Designing a minibinder against Tctex1 domain-containing protein 2

The target is Tctex1 domain-containing protein 2 from Oomycota. Its binding site consists mainly of β-strands, with a helix alongside. All structures and binding outcomes described here are computed, not measured.

Target sequence: MVAPSSLEDMTGIRLHPRLKPTTTKMKHILSQVLQEKLEKNVYQADKSAALTKELTDAIKMQLKAGNYPRFKYIVQVVLGEQRGEGVRMGCRCLWDAGIDCYASETFVNDSLFCVAVAYAVYLY

Starting binder: VLFIIPGFRIVIDDDDDDDEISYEIPKDPDGNIIIHSSISIPIGLDDDDDENAKYIEIIIIIYR

Modelled complex:
């Protein structure tokens, strides 16, 4: 017995997906949604929560449109006013680095900044 | 002293409604706002099976 796929079939456990989302594709989705939603936007504190929800929902919808079975997505958005403050965001992931991935994009205009991160996690 | 950043949202894709996670951010004693938060998000496990757990630890720092 030589082929790993034969062993995987005998156990009935899927050890890897046939198709998976890529960081490059997810970065494109993030960039497109941020540009589309924020390009003409001016920061309004009373609408920040609603805009943040709109961004996360749009990103999630486009990620799910890829139809990758068994992938769960986590979408994170930070939206803030340009006040000379700095934001740094990082992550540490306990996951399968050969399969699971993430992407990050930042949008800035004169009044606001936004950092969006998407994670694609394979569920066995 | 704590306050919440209103423009922050995390959404987890599952079978139920999406969850919103918010933070309370301590204000430093000098009035500067320094935010250091970490969240560990467990993925794809029940409480009883942590051997196969996947986690995402998210770190956010806001500074002046």
């Amino acid at each position: 017995m030589v082929a790993p796929s034969s062993l995987e079939d005998m156990t009935g456990i899927r050890l890897h997906p046939r198709l998976k989302p890529t960081t490059t594709k997810m970065k494109h989705i993030l960039s497109q949604v941020l540009q589309e939603k924020l390009e003409k936007n001016v920061y309004q504190a009373d609408k920040s929560a609603a805009l943040t929800k709109e961004l996360t929902d749009a990103i999630k919808m486009q990620l799910k449109a890829g139809n990758y079975p068994r992938f769960k997505y986590i979408v994170q958005v930070v939206l803030g006013e340009q006040r000379g403050e700095g934001v740094r965001m990082g992550c540490r992931c306990l996951w399968d680095a050969g399969i699971d991935c993430y992407a990050s994009e930042t949008f800035v205009n004169d009044s606001l900044f936004c950092v969006a991160v998407a994670y694609a996690v394979y569920l066995y | 002293v704590l306050f919440i950043i209103p423009g922050f949202r995390i959404v987890i894709d599952d079978d139920d409604d999406d969850d919103e996670i918010s933070y309370e951010i301590p204000k430093d004693p000098d009035g500067n706002i320094i935010i250091h938060s970490s969240i560990s998000i467990p993925i794809g496990l029940d409480d009883d099976d942590d051997e196969n757990a996947k986690y995402i630890e998210i770190i956010i720092i806001i500074y002046r």

The binder attaches chiefly through two strands. One, around residues 8 to 13, pairs with the target's Tyr73 to Leu79. The other, around residues 54 to 62, pairs with the target's Gly86 to Leu94. Each variant is made from and compared with the template, the best design so far.

The I56R variant, modelled with the target, is seemingly a weaker binder. Binder Ile56 rests against target Cys93, Trp95 and Tyr119, whereas the variant cannot be placed reliably. This largely nonpolar patch probably accommodates a charge poorly, and isoleucine stays.

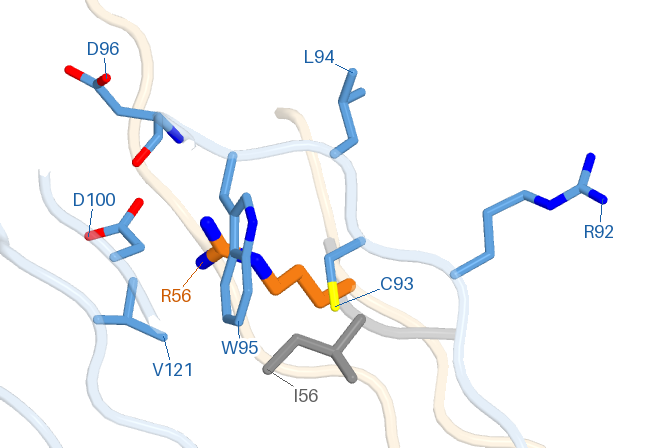
I56R laid onto the template's pose near target Cys93 and Trp95, with the old side chain gray, the new one orange and target residues blue. Only one of the repeated predictions is pictured each time, with dashes for its possible hydrogen bonds; the text counts only contacts that most of the models share.

From what the model says, F8Y/R9V likely enhances binding. The binder strand slips by two residues, so that Val9 pairs with target Leu79 and Val11 with target Val77. The ring at position 8 leaves target Gln76 and Val78 for Gly80 and Phe113, and hydrogen-bonds to Glu85. Binder Arg9 lay near the like charge of target Lys53, while valine fits against Ser48, Ala49 and Thr52 of the target's helix. Relief of repulsion may help, but neither change is tested alone. This becomes the template.

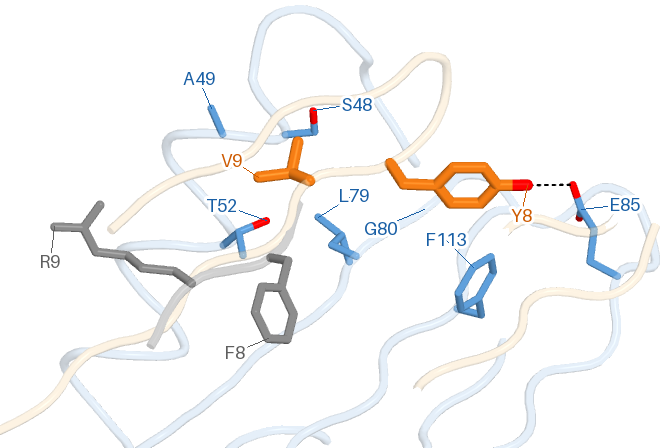
F8Y/R9V, with the old binder laid onto the new pose, near target Ala49, Thr52, Glu85 and Phe113.

Carrying I59A, the binder is predicted to bind much as before. Either residue hydrogen-bonds to target Gly90 through the backbone, which may be why the smaller side chain is tolerated. The template is unchanged.

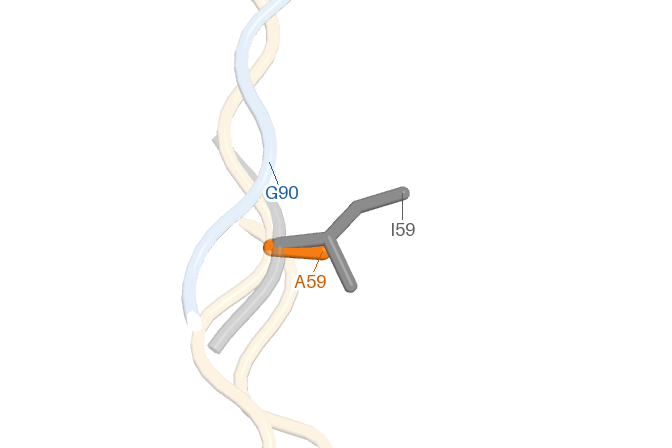
I59A opposite target Gly90.

With L2Y/D13Y, the binder is expected to grip the target worse. Binder Leu2 has no steady contact, but Asp13 forms a salt bridge with target Lys60, which tyrosine cannot do. That loss is a plausible cause, though the variant has no dependable pose to check. Neither change is kept.

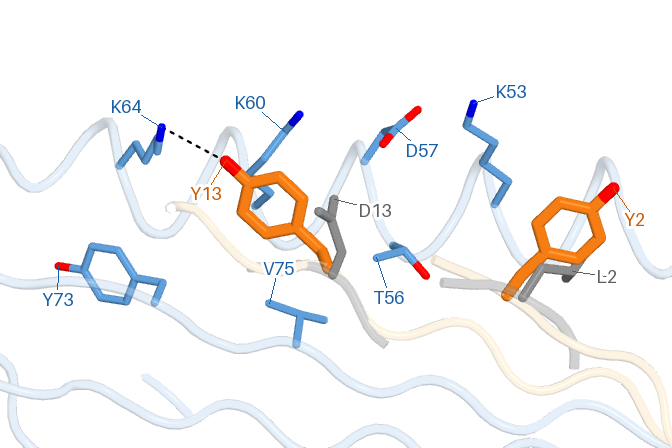
L2Y/D13Y, shown with target Thr56, Asp57 and Lys60.

The I56Y variant appears in the model to be a much weaker binder. Isoleucine's fit against target Cys93, Trp95 and Tyr119 gives way to an uncertain placement. Since a neutral ring also fares badly, shape probably matters here beyond charge. Ile56 remains.

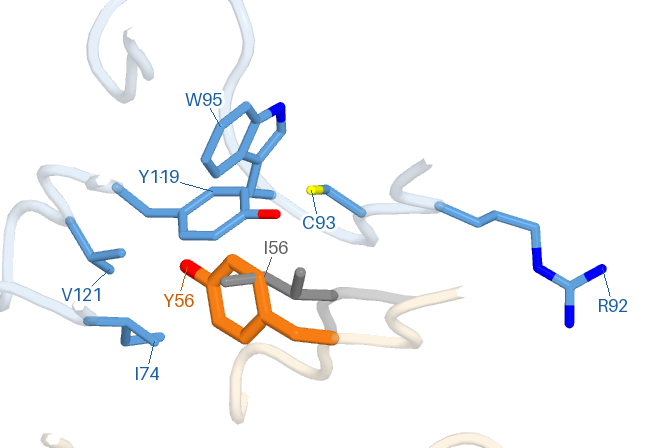
I56Y among target Cys93, Trp95 and Tyr119.

The model suggests that V11L/D14S strengthens binding. Binder Leu11 keeps valine's backbone bond to target Val77 and its contacts with Thr52 and Thr56, and also reaches Lys53, perhaps filling the space along the helix better. Position 14 trades contact with target Ile74 for a bond from its backbone to Lys60, and binder Asp15 now pairs with target Tyr73. Either change may be responsible, and both enter the template.

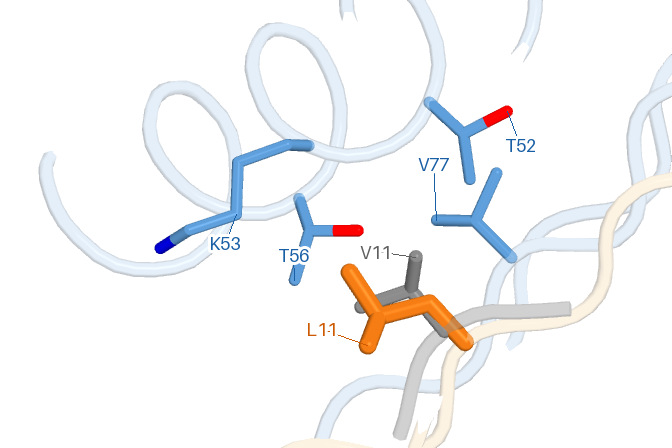
V11L beside target Thr52, Lys53, Thr56 and Val77.

Given Y8K/I12M, the binder is predicted to bind far less readily. In the template, Tyr8 touches target Gly80 and Phe113 and bonds to Glu85, while Ile12 meets target Gln76. The variant finds no convincing position, possibly for want of the aromatic ring, although methionine may contribute. Both changes are dropped.

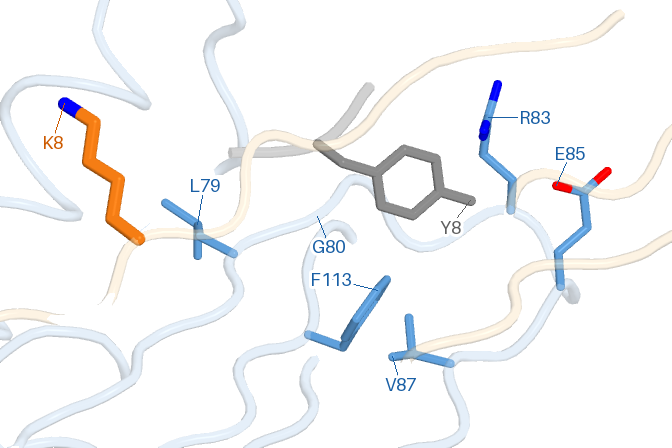
Y8K laid onto the template's pose near target Gly80, Glu85 and Phe113.

With Y63P, the computed grip improves. Binder Tyr63 paired with the backbone of target Gly86 and touched Arg88. Proline, which has no amide hydrogen to donate, instead lies against Glu85 and Gly86. Binder Tyr8 switches its hydrogen bond from target Glu85 to the Gly86 backbone. Proline's rigid ring may suit the end of the strand, and it is carried forward.

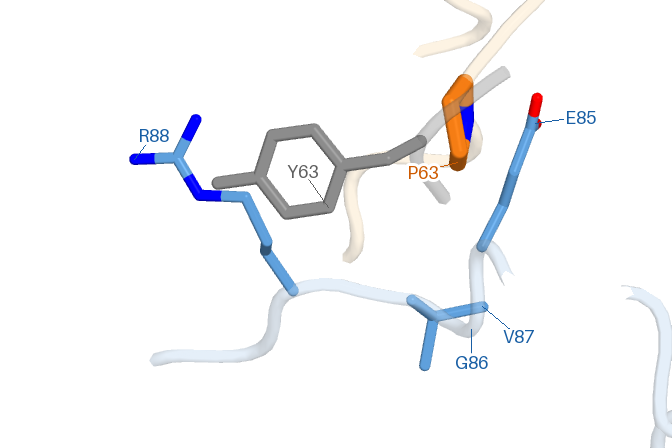
Y63P beside target Glu85, Gly86 and Arg88.

The P6L/I39F variant, as modelled, seems a far weaker binder. Binder Pro6 only grazes target Arg83, whereas leucine reaches Gln76 and Val78; position 39 touches target Ile74 either way. However, binder Gly7 and Tyr8 lose their hydrogen bonds to target Glu81 and Gly86. Proline may shape the loop for those bonds, though an effect of I39F cannot be excluded. The template stands.

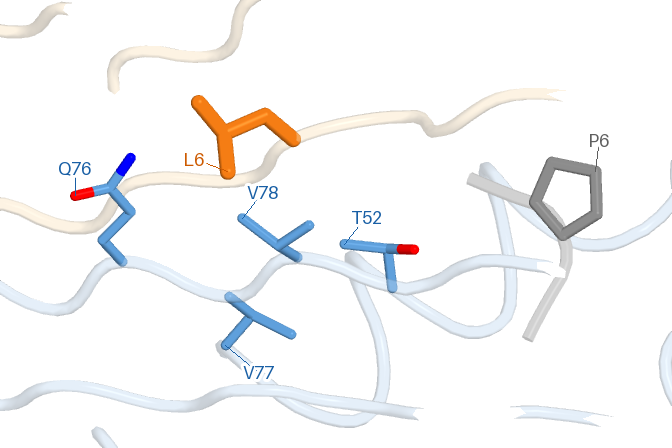
P6L, with the old binder laid onto the new pose, near target Gln76 and Val78.

According to the model, Y55L/E57W likely diminishes binding greatly. Binder Tyr55 pairs with and leans on target Leu94, and Glu57 pairs with target Arg92. No trustworthy complex emerges for the variant. Losing tyrosine's particular fit at 55 or putting a bulky neutral group beside the arginine could each be costly, and neither change is adopted.

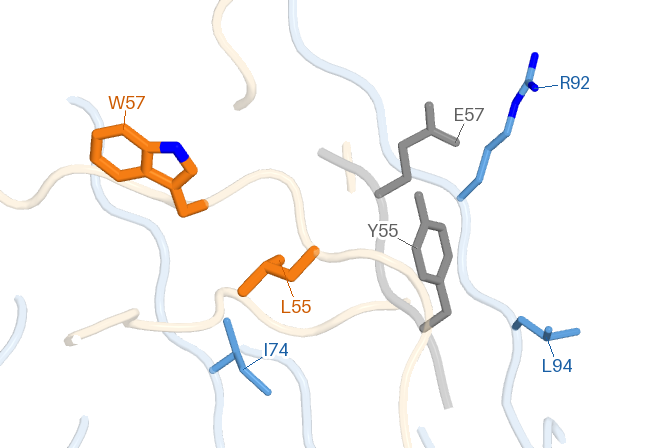
Y55L/E57W laid onto the template's pose near target Arg92 and Leu94.

Bearing I43F/I59T, the binder is predicted to bind more readily. Its position 43 still touches target Tyr124, and position 59 still pairs with target Gly90. Binder Ile41 gains a contact with target Ile74, while Tyr8 loses one with target Val87. These small differences do not clearly explain the gain. Both changes join the template.

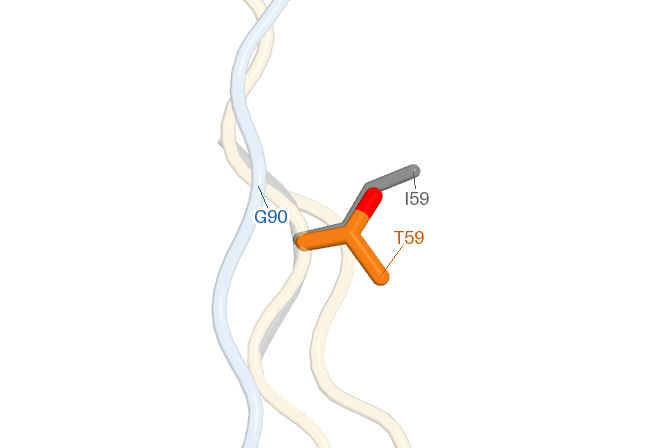
I59T opposite target Gly90.

With I56M/I61L, the predicted grip is far worse. Binder Ile56 sits among target Ile74, Cys93, Trp95 and Tyr119, and Ile61 lies along target Arg88; the variant's placement is unresolved. Both changes preserve hydrophobicity but remove β-branching, which favors strands and may matter here. The isoleucines stay.

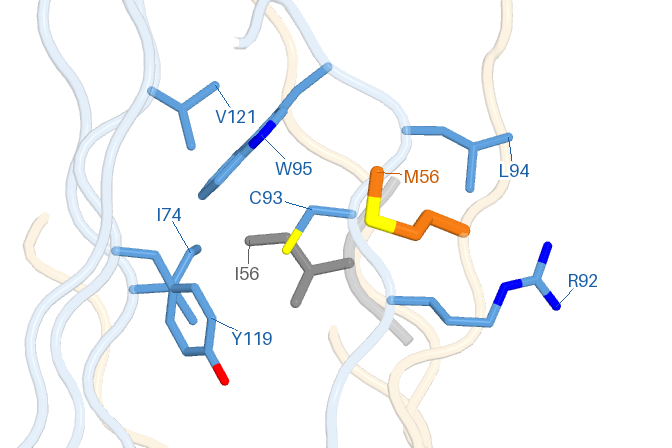
I56M laid onto the template's pose among target Ile74, Cys93, Trp95 and Tyr119.

The D13E/E57D variant, modelled in the complex, is seemingly no different as a binder. The binder's longer Glu13 keeps the salt bridge to target Lys60 and adds one to Lys53. Its shorter Asp57 loses the bridge to target Arg92 but retains the backbone pairing. The template is kept.

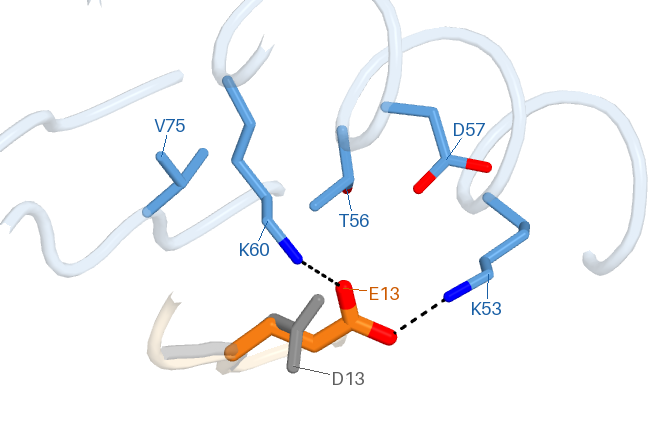
D13E near target Lys53, Asp57 and Lys60.

By the model's account, D13E alone likely has little effect on binding. The bridge to target Lys53 appears again, so the previous result is probably not a gain cancelling a loss. Salt bridges often add little where water competes, and the like charge of target Asp57 remains close. Binder Asp13 stays.

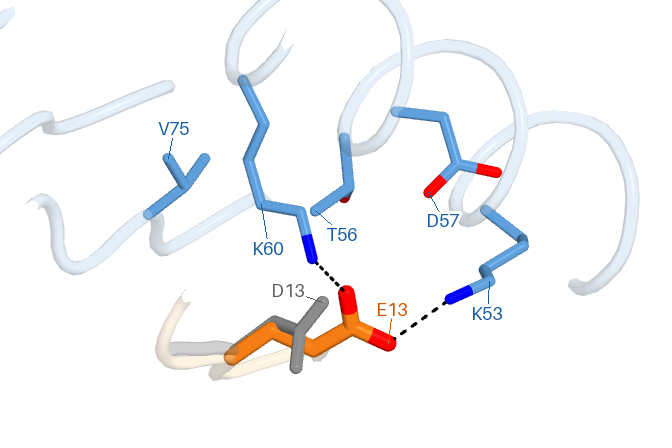
D13E with target Lys53, Thr56, Asp57, Lys60 and Val75.

After Y55W/I61M, the binder is expected to bind far less readily. Binder Tyr55 and Ile61 pair with and rest against target Leu94 and Arg88, respectively, but the variant settles into no reliable arrangement. Each position has now figured in two sharply unfavorable pairs, so both may be sensitive to shape, although neither is tested alone. Both changes are discarded.

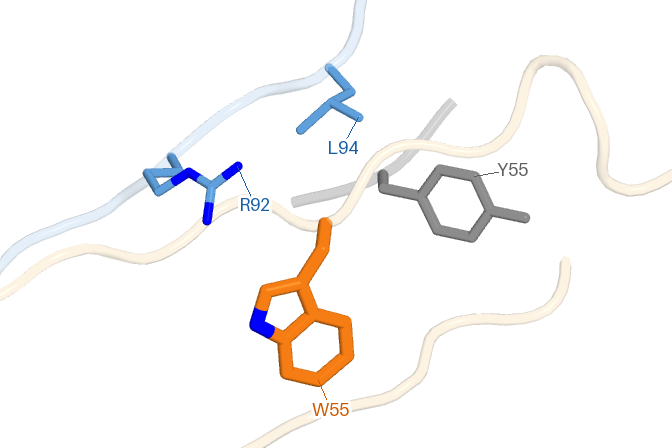
Y55W laid onto the template's pose near target Arg92 and Leu94.

With D50E/E57D, the modelled grip is about the same. Binder position 50 makes no lasting contact as either aspartate or glutamate. Binder Asp57 again gives up the bridge to target Arg92 while keeping the backbone bond, suggesting that the bridge is dispensable. The template does not change.

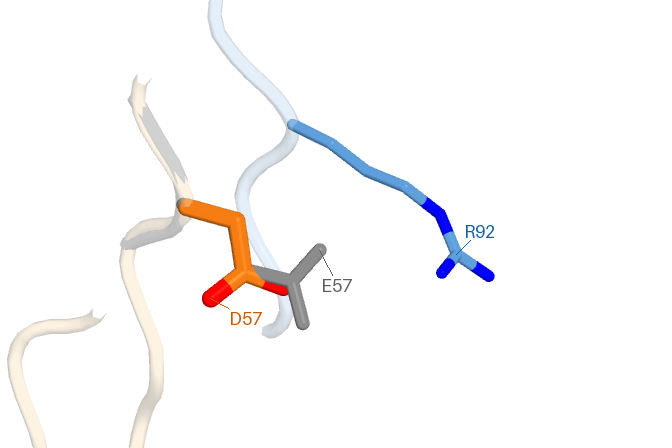
E57D beside target Arg92.

The D13E/D15S variant appears in the model to bind much like the template. Binder Glu13 once more adds a bridge to target Lys53. In the adjoining loop, Ser15 loses aspartate's contact with target Lys72 but still touches Lys64 and hydrogen-bonds to Tyr73, which may be enough. Neither change is carried forward.

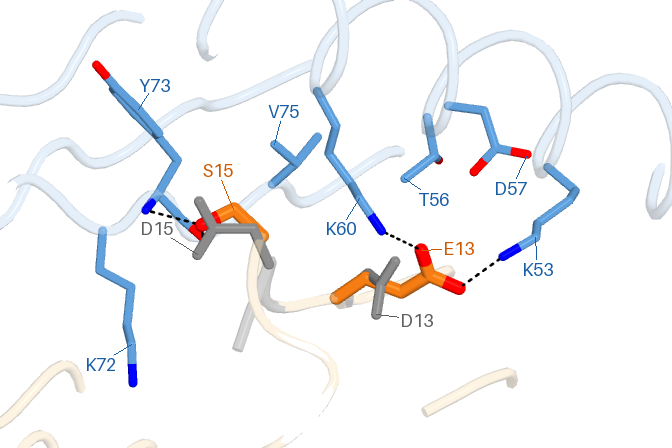
D13E/D15S near target Lys53, Lys60, Lys72 and Tyr73.

The best design overall carries F8Y/R9V/V11L/D14S/I43F/I59T/Y63P. It is predicted to bind far better than the starting binder, and its interface is modelled with confidence.

Final binder: VLFIIPGYVILIDSDDDDDEISYEIPKDPDGNIIIHSSISIPFGLDDDDDENAKYIEITIIIPR

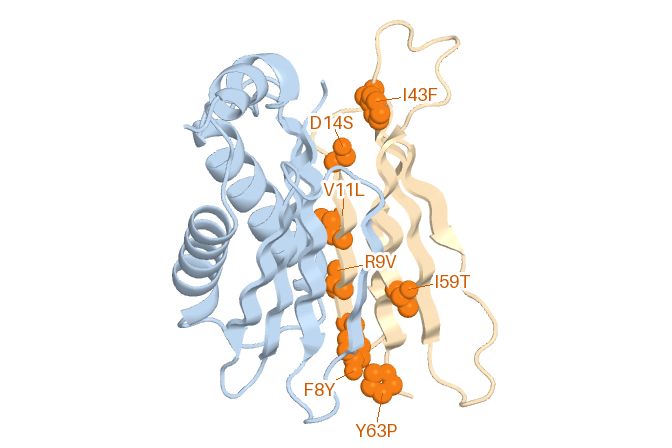
The whole final complex, with the target pale blue, the binder pale orange and the side chains that differ from the start as orange spheres.

The predictions favor a binder with two strands that pair with the target's backbone. Along the first, they favor tyrosine at 8 against target Phe113, aliphatic side chains at 9 and 11 against the target's helix, and either acidic residue at 13 near target Lys60. Along the second, they favor isoleucine at 56 among target Ile74, Cys93, Trp95 and Tyr119, probably tyrosine at 55 and isoleucine at 61, and proline just beyond the strand at 63. Binder Lys54, which forms a salt bridge with target Asp100, also belongs to the interface but is untested. Position 57 accepts either acid, and position 59 accepts isoleucine, alanine or threonine.

The predictions argue against arginine or a bulky ring at binder position 56. Less certainly, because the changes come in pairs, they also disfavor positive charge at 8 or 9, large aromatics at 13 or 57, and loss of the proline at 6. Reaching for an extra salt bridge to target Lys53 brings no predicted benefit.